Client: The target is a capsid protein, one of the proteins that build a virus's shell; the chain shown may be only one domain of it.
Target sequence: MKVIASVKPKMPCTAEPHPQKPGMALVRLFANVEPYEKSVDKTTVSGWTYNEYQLVVPWYPNLEKDVAAAYDSWLTSAKAAEYEKNQLSLLIAAQSDTDSMVVDQEYRLTLLELST
The binder is a nanobody, numbered sequentially along the chain shown.
Starting nanobody, our first baseline: QVQLQESGGGLVQAGGSLRLSCAASGTIFAISPMGWYRQAPGKEREFVAAISSGGSTDYADSVKGRFTISRDNAKNTVYLQMNSLKPEDTAVYYCAVLGPAGYYFSGLTYWGQGTQVTVSS

Backbone model:
Amino acid sequence: MKVIASVKPKMPCTAEPHPQKPGMALVRLFANVEPYEKSVDKTTVSGWTYNEYQLVVPWYPNLEKDVAAAYDSWLTSAKAAEYEKNQLSLLIAAQSDTDSMVVDQEYRLTLLELST
Amino acid sequence: QVQLQESGGGLVQAGGSLRLSCAASGTIFAISPMGWYRQAPGKEREFVAAISSGGSTDYADSVKGRFTISRDNAKNTVYLQMNSLKPEDTAVYYCAVLGPAGYYFSGLTYWGQGTQVTVSS
Repeated sequence: MKVIASVKPKMPCTAEPHPQKPGMALVRLFANVEPYEKSVDKTTVSGWTYNEYQLVVPWYPNLEKDVAAAYDSWLTSAKAAEYEKNQLSLLIAAQSDTDSMVVDQEYRLTLLELST
Repeated sequence: QVQLQESGGGLVQAGGSLRLSCAASGTIFAISPMGWYRQAPGKEREFVAAISSGGSTDYADSVKGRFTISRDNAKNTVYLQMNSLKPEDTAVYYCAVLGPAGYYFSGLTYWGQGTQVTVSS
């Protein structure tokens, strides 16, 4: 997922207890971290752009250290997980696309994204 | 897909011992950390013990000195030796494949059926 933020990620990855799933951790991996600048009405807005990938996995004491030590392997797994989720969503939409209902859902999702 | 078969649970009196086993399929076991977790009625699932592929171990404070995690890579099996059991150890115990490949091979559940451990006073 593409992210625009005011603060650069301090670490290439994080792992923390999942806020909603007991015994699980949320692993975040940051890739392609680049400076970002945009001029709007004589004002320069600056920050950072990067890709954020996520995994939900069982938590354990050394998880964050293990993720950092094997960053490339964890990033590869997180990218693969995102790709599979996206392919499943596309397959589901293609199988159910027989009328205007799919178009209406895409329209509603677009309006939601624009309102944020 | 990794299949996990947990066994060794049962009813035991306080101060007793049990040994849990978790057999895993495939070569993923030999390169992956393994873990034990537990969930008591009305409580959240919690970490119990982990063992790296090289044999380094970690334990929850509540079980240190009483529980021992070990692995046999030739049998693709991880064990939890539980000694000096207390009523507070009563829970369903789950094993899990850890590490970056673990989420693929544990499937969407990450958890097996579990094995019940009941410690009577």
What does the site look like?

Consultant: It is largely nonpolar. In the modelled complex, the nanobody meets target strand residues M24, L55 and P58, the loop W59, Y60, P61 and N62, and helix residues including S73, W74, S77 and A81. CDR3 supplies much of the contact: L98 packs on P58 and Y60, P100 on S73 and W74, and Y103 on L55 and A81. Framework residues Y37 and F47 cover the W59 loop, and D58 in CDR2 reaches N62. The structures are models, and every effect on binding described here is a computed interface score, not a laboratory result.

Client: Start with L98→S, early in CDR3. How does that variant fare?

Consultant: It is a much poorer predicted binder, so the baseline stays. L98 packs on the target's P58 and Y60; with S98, the model no longer settles on a trustworthy pose. Serine is small and polar, so the likely loss is the nonpolar bulk that covers those two residues.

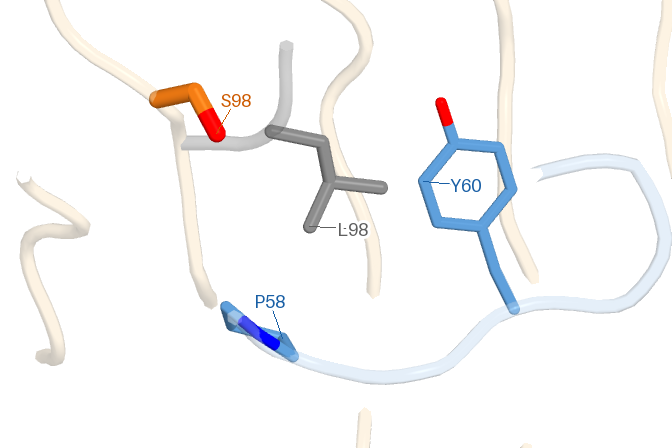
Close-up of L98→S laid onto the earlier design's pose, with the old side chain gray, the new one orange and target residues P58 and Y60 blue. Dashes in these pictures mark polar contacts in a single prediction; the text follows the consensus of the predictions, so the two can differ.

Client: Next, F105→Y, further along CDR3?

Consultant: The swap makes no real difference: this variant is about as good a predicted binder, and the baseline is unchanged. Neither F105 nor Y105 holds a steady contact with the target. The added hydroxyl apparently finds nothing to bond with, which fits the flat result.

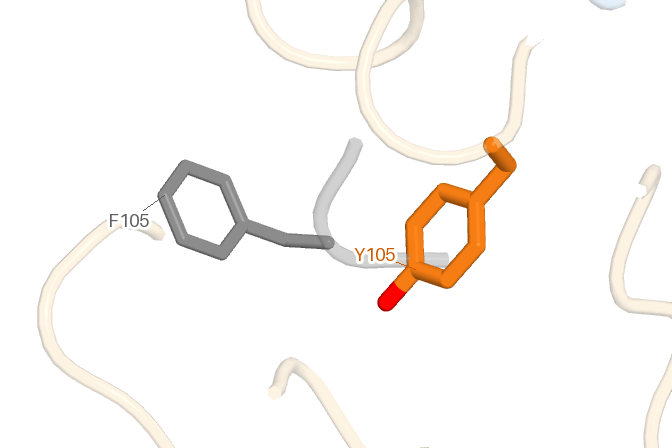
Close-up of F105→Y, with the old binder laid onto the new pose and no target residue near enough to be drawn.

Client: And D58→E in CDR2?

Consultant: Again a predicted binder on a par with the baseline, which we keep. D58 packs on the target's P61 and hydrogen-bonds to N62. E58 keeps both contacts, also packs on N62 and adds a bond to its backbone. The two side chains share a negative charge and differ by one carbon in length, so similar behavior is plausible. The extra contacts bring no predicted gain.

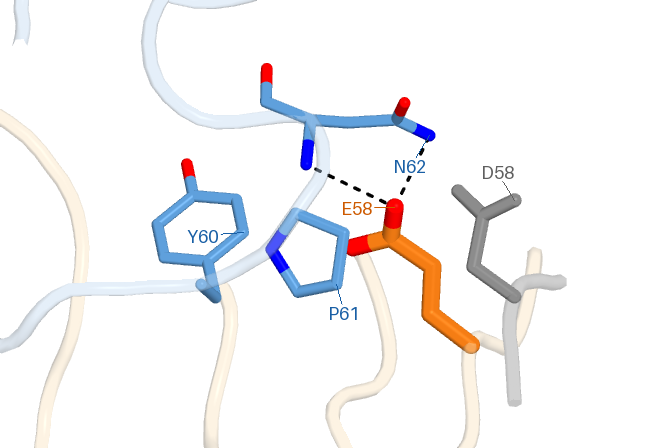
Close-up of D58→E, with target residues Y60, P61 and N62.

Client: What about Y103→P, in the middle of CDR3?

Consultant: That variant is a poorer predicted binder and is not carried forward. Y103 packs on the target's L55 and A81, while P103 has no lasting contact. The pose shifts too, and P100 loses its backbone hydrogen bond to S77. Proline is smaller than tyrosine and stiffens the chain, either of which could contribute.

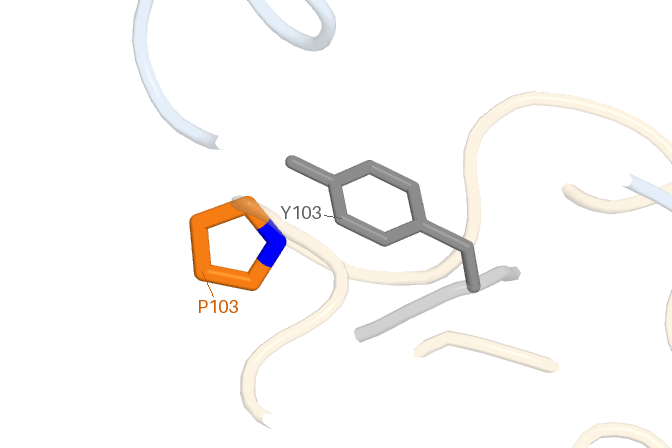
Close-up of Y103→P, with the old binder laid onto the new pose and no target residue near enough to be drawn.

Client: Then G99→A, just after L98?

Consultant: A much poorer predicted binder, so the baseline holds. G99 only grazes the target's W74, and A99 leaves the model without a reliable pose. The swap adds a single methyl group, so a tight fit here is one possible reason, though so slight a contact cannot prove it.

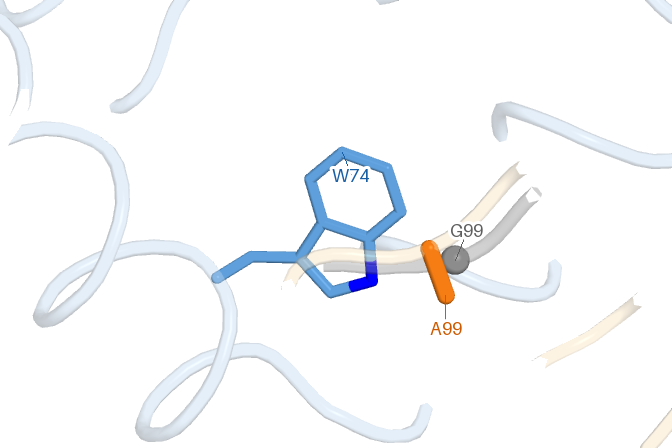
Close-up of G99→A, with target residue W74.

Client: Back to position 98, this time L98→Y?

Consultant: It is a much poorer predicted binder as well, and L98 remains. Leucine's packing on the target's P58 and Y60 is not replaced by any pose the model trusts. Tyrosine brings plenty of bulk, but it is larger than leucine and carries a polar hydroxyl. Taken with L98→S, this suggests the spot needs a nonpolar side chain of the right size.

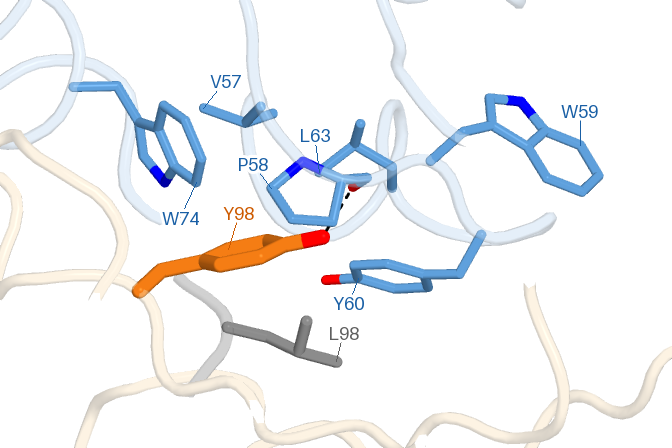
Close-up of L98→Y, with target residues including P58, W59, Y60 and W74.

Client: Position 103 again, now Y103→I?

Consultant: This one is a better predicted binder and becomes the new baseline. Where Y103 packs on the target's L55 and A81, I103 packs on L55, V57 and W74. Isoleucine is wholly nonpolar, which probably suits these neighbors better than tyrosine with its hydroxyl. Nearby, S106 now packs on the target's K85.

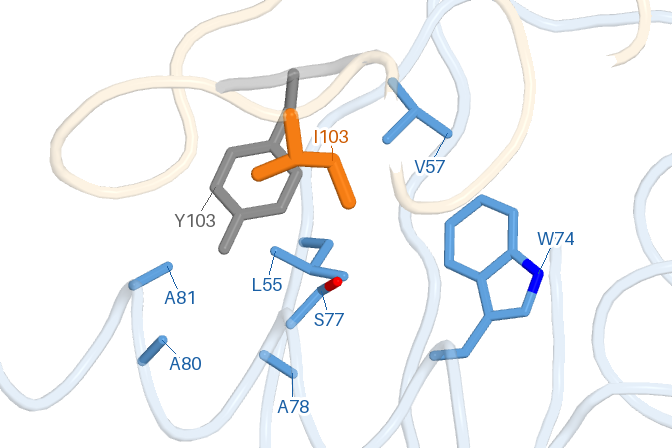
Close-up of Y103→I, with target residues including L55, V57, W74 and A81.

Client: With I103 in place, what does S106→N do?

Consultant: Very little: it is a predicted binder level with the baseline, so S106 stays. In the baseline, S106 bonds through its backbone to the target's E84, while its side chain bonds to the backbone of K85 and packs on K85. N106 keeps the E84 bond and the packing but loses the side-chain bond. F105 gains packing on E84, and P100 loses its backbone bond to S77. Gains and losses may simply offset each other.

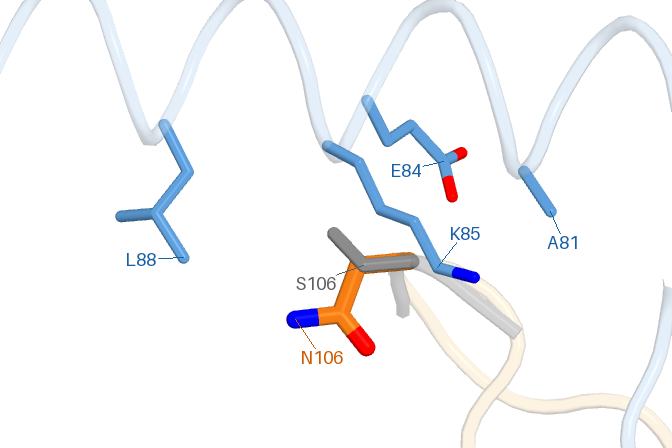
Close-up of S106→N, with target residues A81, E84, K85 and L88.

Client: Now T109→M, near the end of CDR3?

Consultant: The variant is a poorer predicted binder, and the baseline stands. T109's side chain hydrogen-bonds to the backbone of the target's V56 and packs on P58; M109 keeps neither contact. Y110 picks up both roles, yet S106 loses its contacts with E84 and K85. Methionine has no hydroxyl to make the V56 bond, which may be part of the cost.

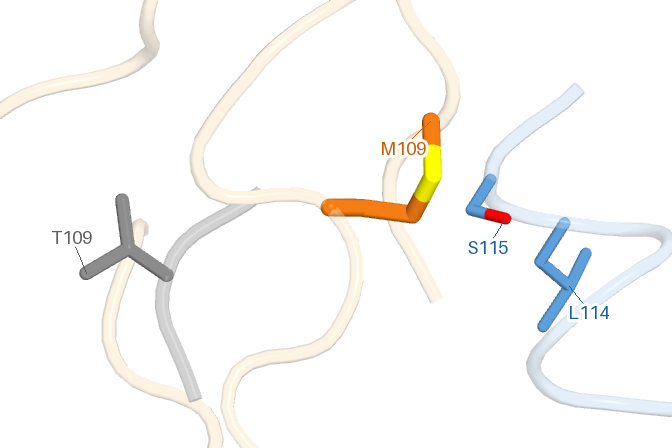
Close-up of T109→M, with the old binder laid onto the new pose and target residues L114 and S115.

Client: A96→F, at the start of CDR3?

Consultant: Much poorer as a predicted binder, so A96 is retained. A96 makes only glancing contact with the target's P58, and F96 yields no dependable pose. Phenylalanine is far larger than alanine, so crowding is a reasonable guess, but the contacts themselves do not settle it.

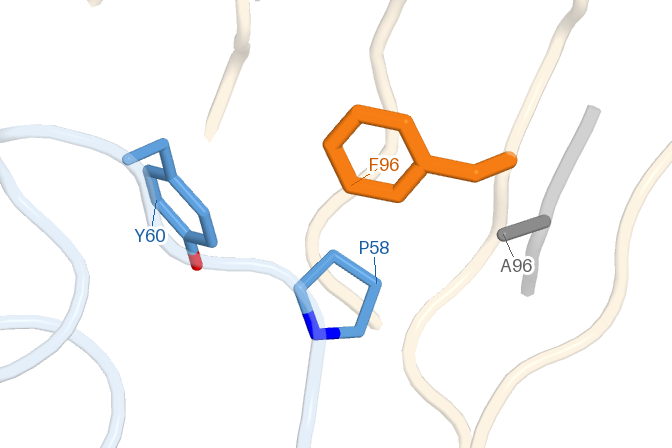
Close-up of A96→F, with target residues P58 and Y60.

Client: Over to CDR1, with P33→E?

Consultant: Also a much poorer predicted binder; the baseline does not move. P33 lies at the edge of the target's Y60 and D66, touching them only lightly, and E33 leaves no credible pose. The swap puts a negative charge near the acidic D66, so repulsion is a likely contributor.

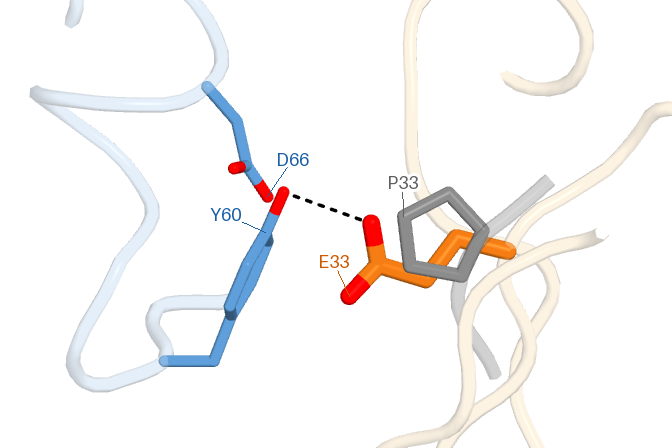
Close-up of P33→E, with target residues Y60 and D66.

Client: Position 109 once more, as T109→S?

Consultant: Even this small swap gives a poorer predicted binder, and T109 stays. S109 loses both the bond to the backbone of the target's V56 and the packing on P58, and S106 no longer packs on K85. Serine keeps the hydroxyl but lacks threonine's methyl group. A hydroxyl alone therefore seems insufficient, and the methyl probably helps hold the residue against P58.

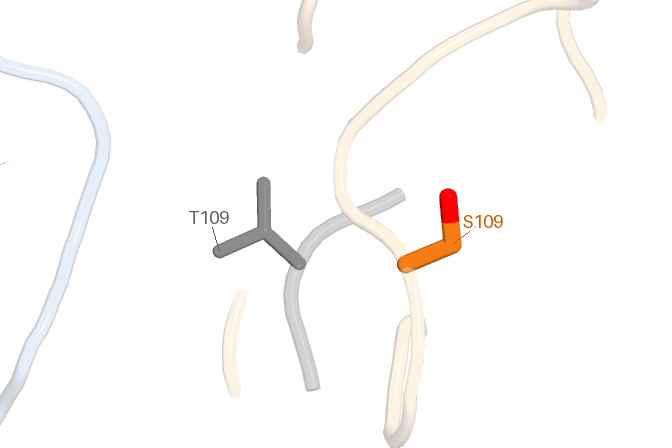
Close-up of T109→S, with the old binder laid onto the new pose and no target residue near enough to be drawn.

Client: And L98→D?

Consultant: It is a much poorer predicted binder, leaving the baseline as it was. The packing of L98 on the target's P58 and Y60 gives way to no pose worth trusting. Aspartate puts a charge where leucine makes nonpolar contact, a poor chemical match.

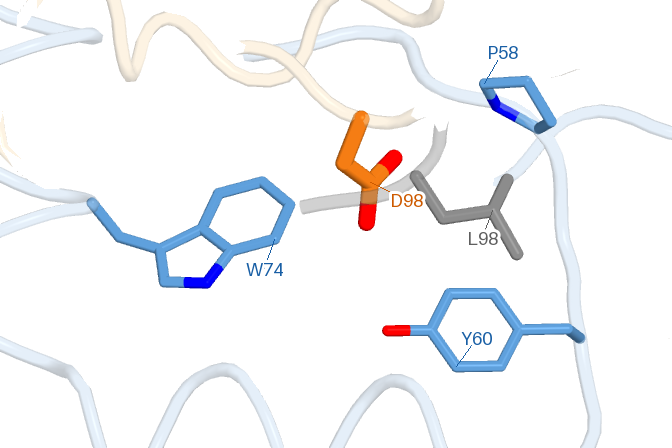
Close-up of L98→D laid onto the earlier design's pose, with target residues P58, Y60 and W74.

Client: G99→E?

Consultant: Another much poorer predicted binder, so the glycine remains. G99 lies lightly against the target's Y60 and W74, and E99 gives no confident placement. Glutamate adds both size and charge. Since alanine also fails here in the predictions, size alone may be enough to cause trouble.

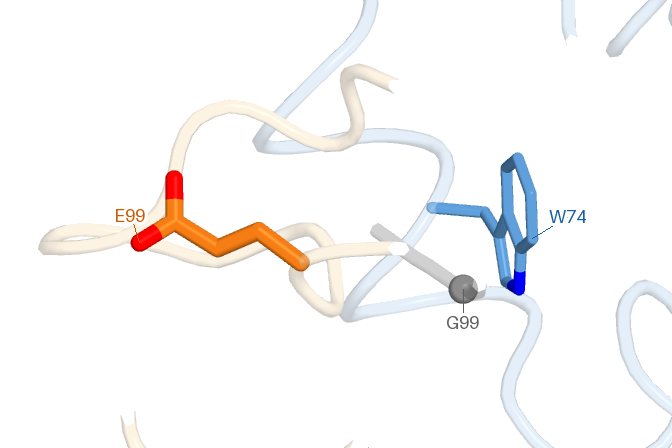
Close-up of G99→E laid onto the earlier design's pose, with target residue W74.

Client: What follows from G107→P, between S106 and T109?

Consultant: A poorer predicted binder, and the baseline is kept. G107 brushes the target's L55, V56 and A81, whereas P107 has no stable contact and the pose shifts. Y110 gains contacts with M24, V56 and V57, but A50 loses Y60, I103 loses W74 and S106 loses its bond to E84. Glycine is flexible and proline is rigid, so the loop may no longer take the shape it needs.

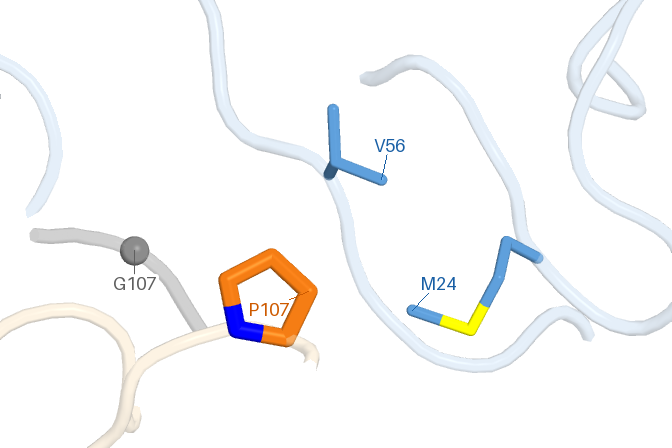
Close-up of G107→P, with the old binder laid onto the new pose and target residues M24 and V56.

Client: In CDR2, A50→Y?

Consultant: This variant is a better predicted binder and replaces the baseline, joining I103. A50 packs on the target's Y60; Y50 keeps that contact and adds a hydrogen bond to D66. An aromatic ring offers Y60 more surface, and the hydroxyl gives the acidic D66 a neutral polar partner, which plausibly explains the gain.

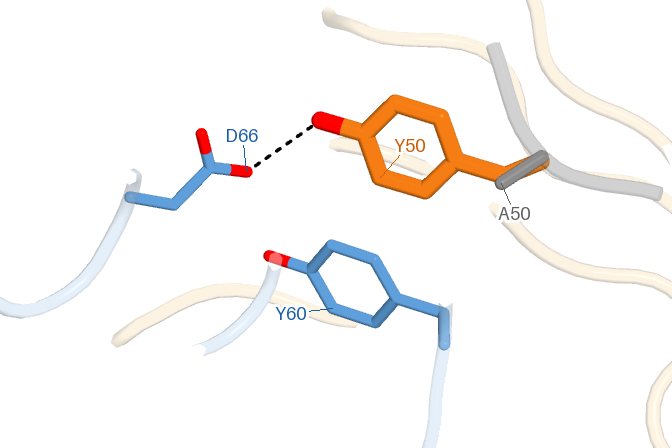
Close-up of A50→Y, with target residues Y60 and D66.

Client: And P100→I, in CDR3?

Consultant: It is a much poorer predicted binder, so the baseline keeps P100. I100 still packs on the target's S73 and W74 but loses the backbone bond to S77. The pose shifts: Y37 leaves P58, D58 loses its bond to N62 and S106 its bond to E84, while Y110 gains contacts with M24, V56 and P58. Nonpolar bulk is evidently not all that matters here; proline's rigidity may help set the loop.

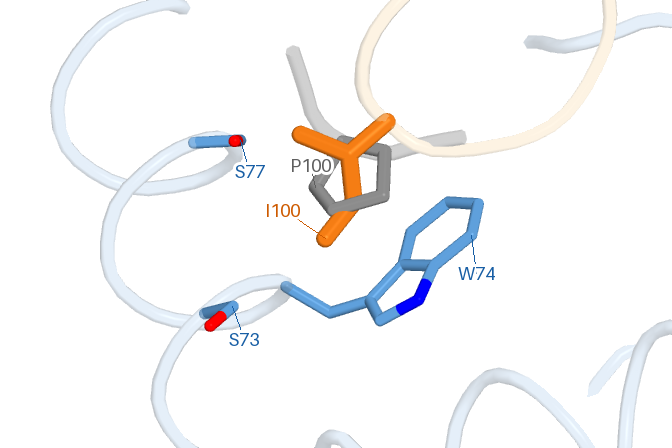
Close-up of P100→I, with target residues S73, W74 and S77.

Client: So which design comes out on top?

Consultant: The baseline carrying Y103→I and A50→Y, a much better predicted binder than the starting nanobody.
Final sequence: QVQLQESGGGLVQAGGSLRLSCAASGTIFAISPMGWYRQAPGKEREFVAYISSGGSTDYADSVKGRFTISRDNAKNTVYLQMNSLKPEDTAVYYCAVLGPAGIYFSGLTYWGQGTQVTVSS

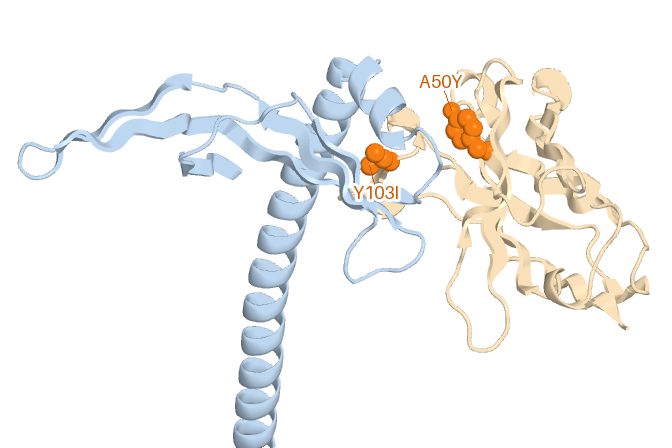
The whole final complex, target pale blue and binder pale orange, with the side chains that differ from the start as orange spheres.

Client: What does this target want from a binder, then?

Consultant: The predictions favor a nonpolar CDR3 core. Position 98 wants leucine against P58 and Y60: smaller, larger and charged replacements all fare much worse. Position 103 favors isoleucine against L55, V57 and W74, over both tyrosine and proline. Position 100 favors proline beside S73 and W74.

Around that core, shape seems to matter. Keep G99, where even alanine is costly, and G107, where proline is. Avoid bulk at A96. T109 appears to need both its hydroxyl and its methyl, since serine and methionine each do worse.

At the rim, polar groups have their place. Position 50 favors tyrosine, which covers Y60 and bonds to D66, while an acid at position 33, near that same D66, is best avoided. Position 58 accepts either acid beside N62. Positions 105 and 106 tolerate the single swap tried at each. Framework residues Y37, E44, F47 and W111 also touch the target in the final model, but no swap tests them, so their importance remains open.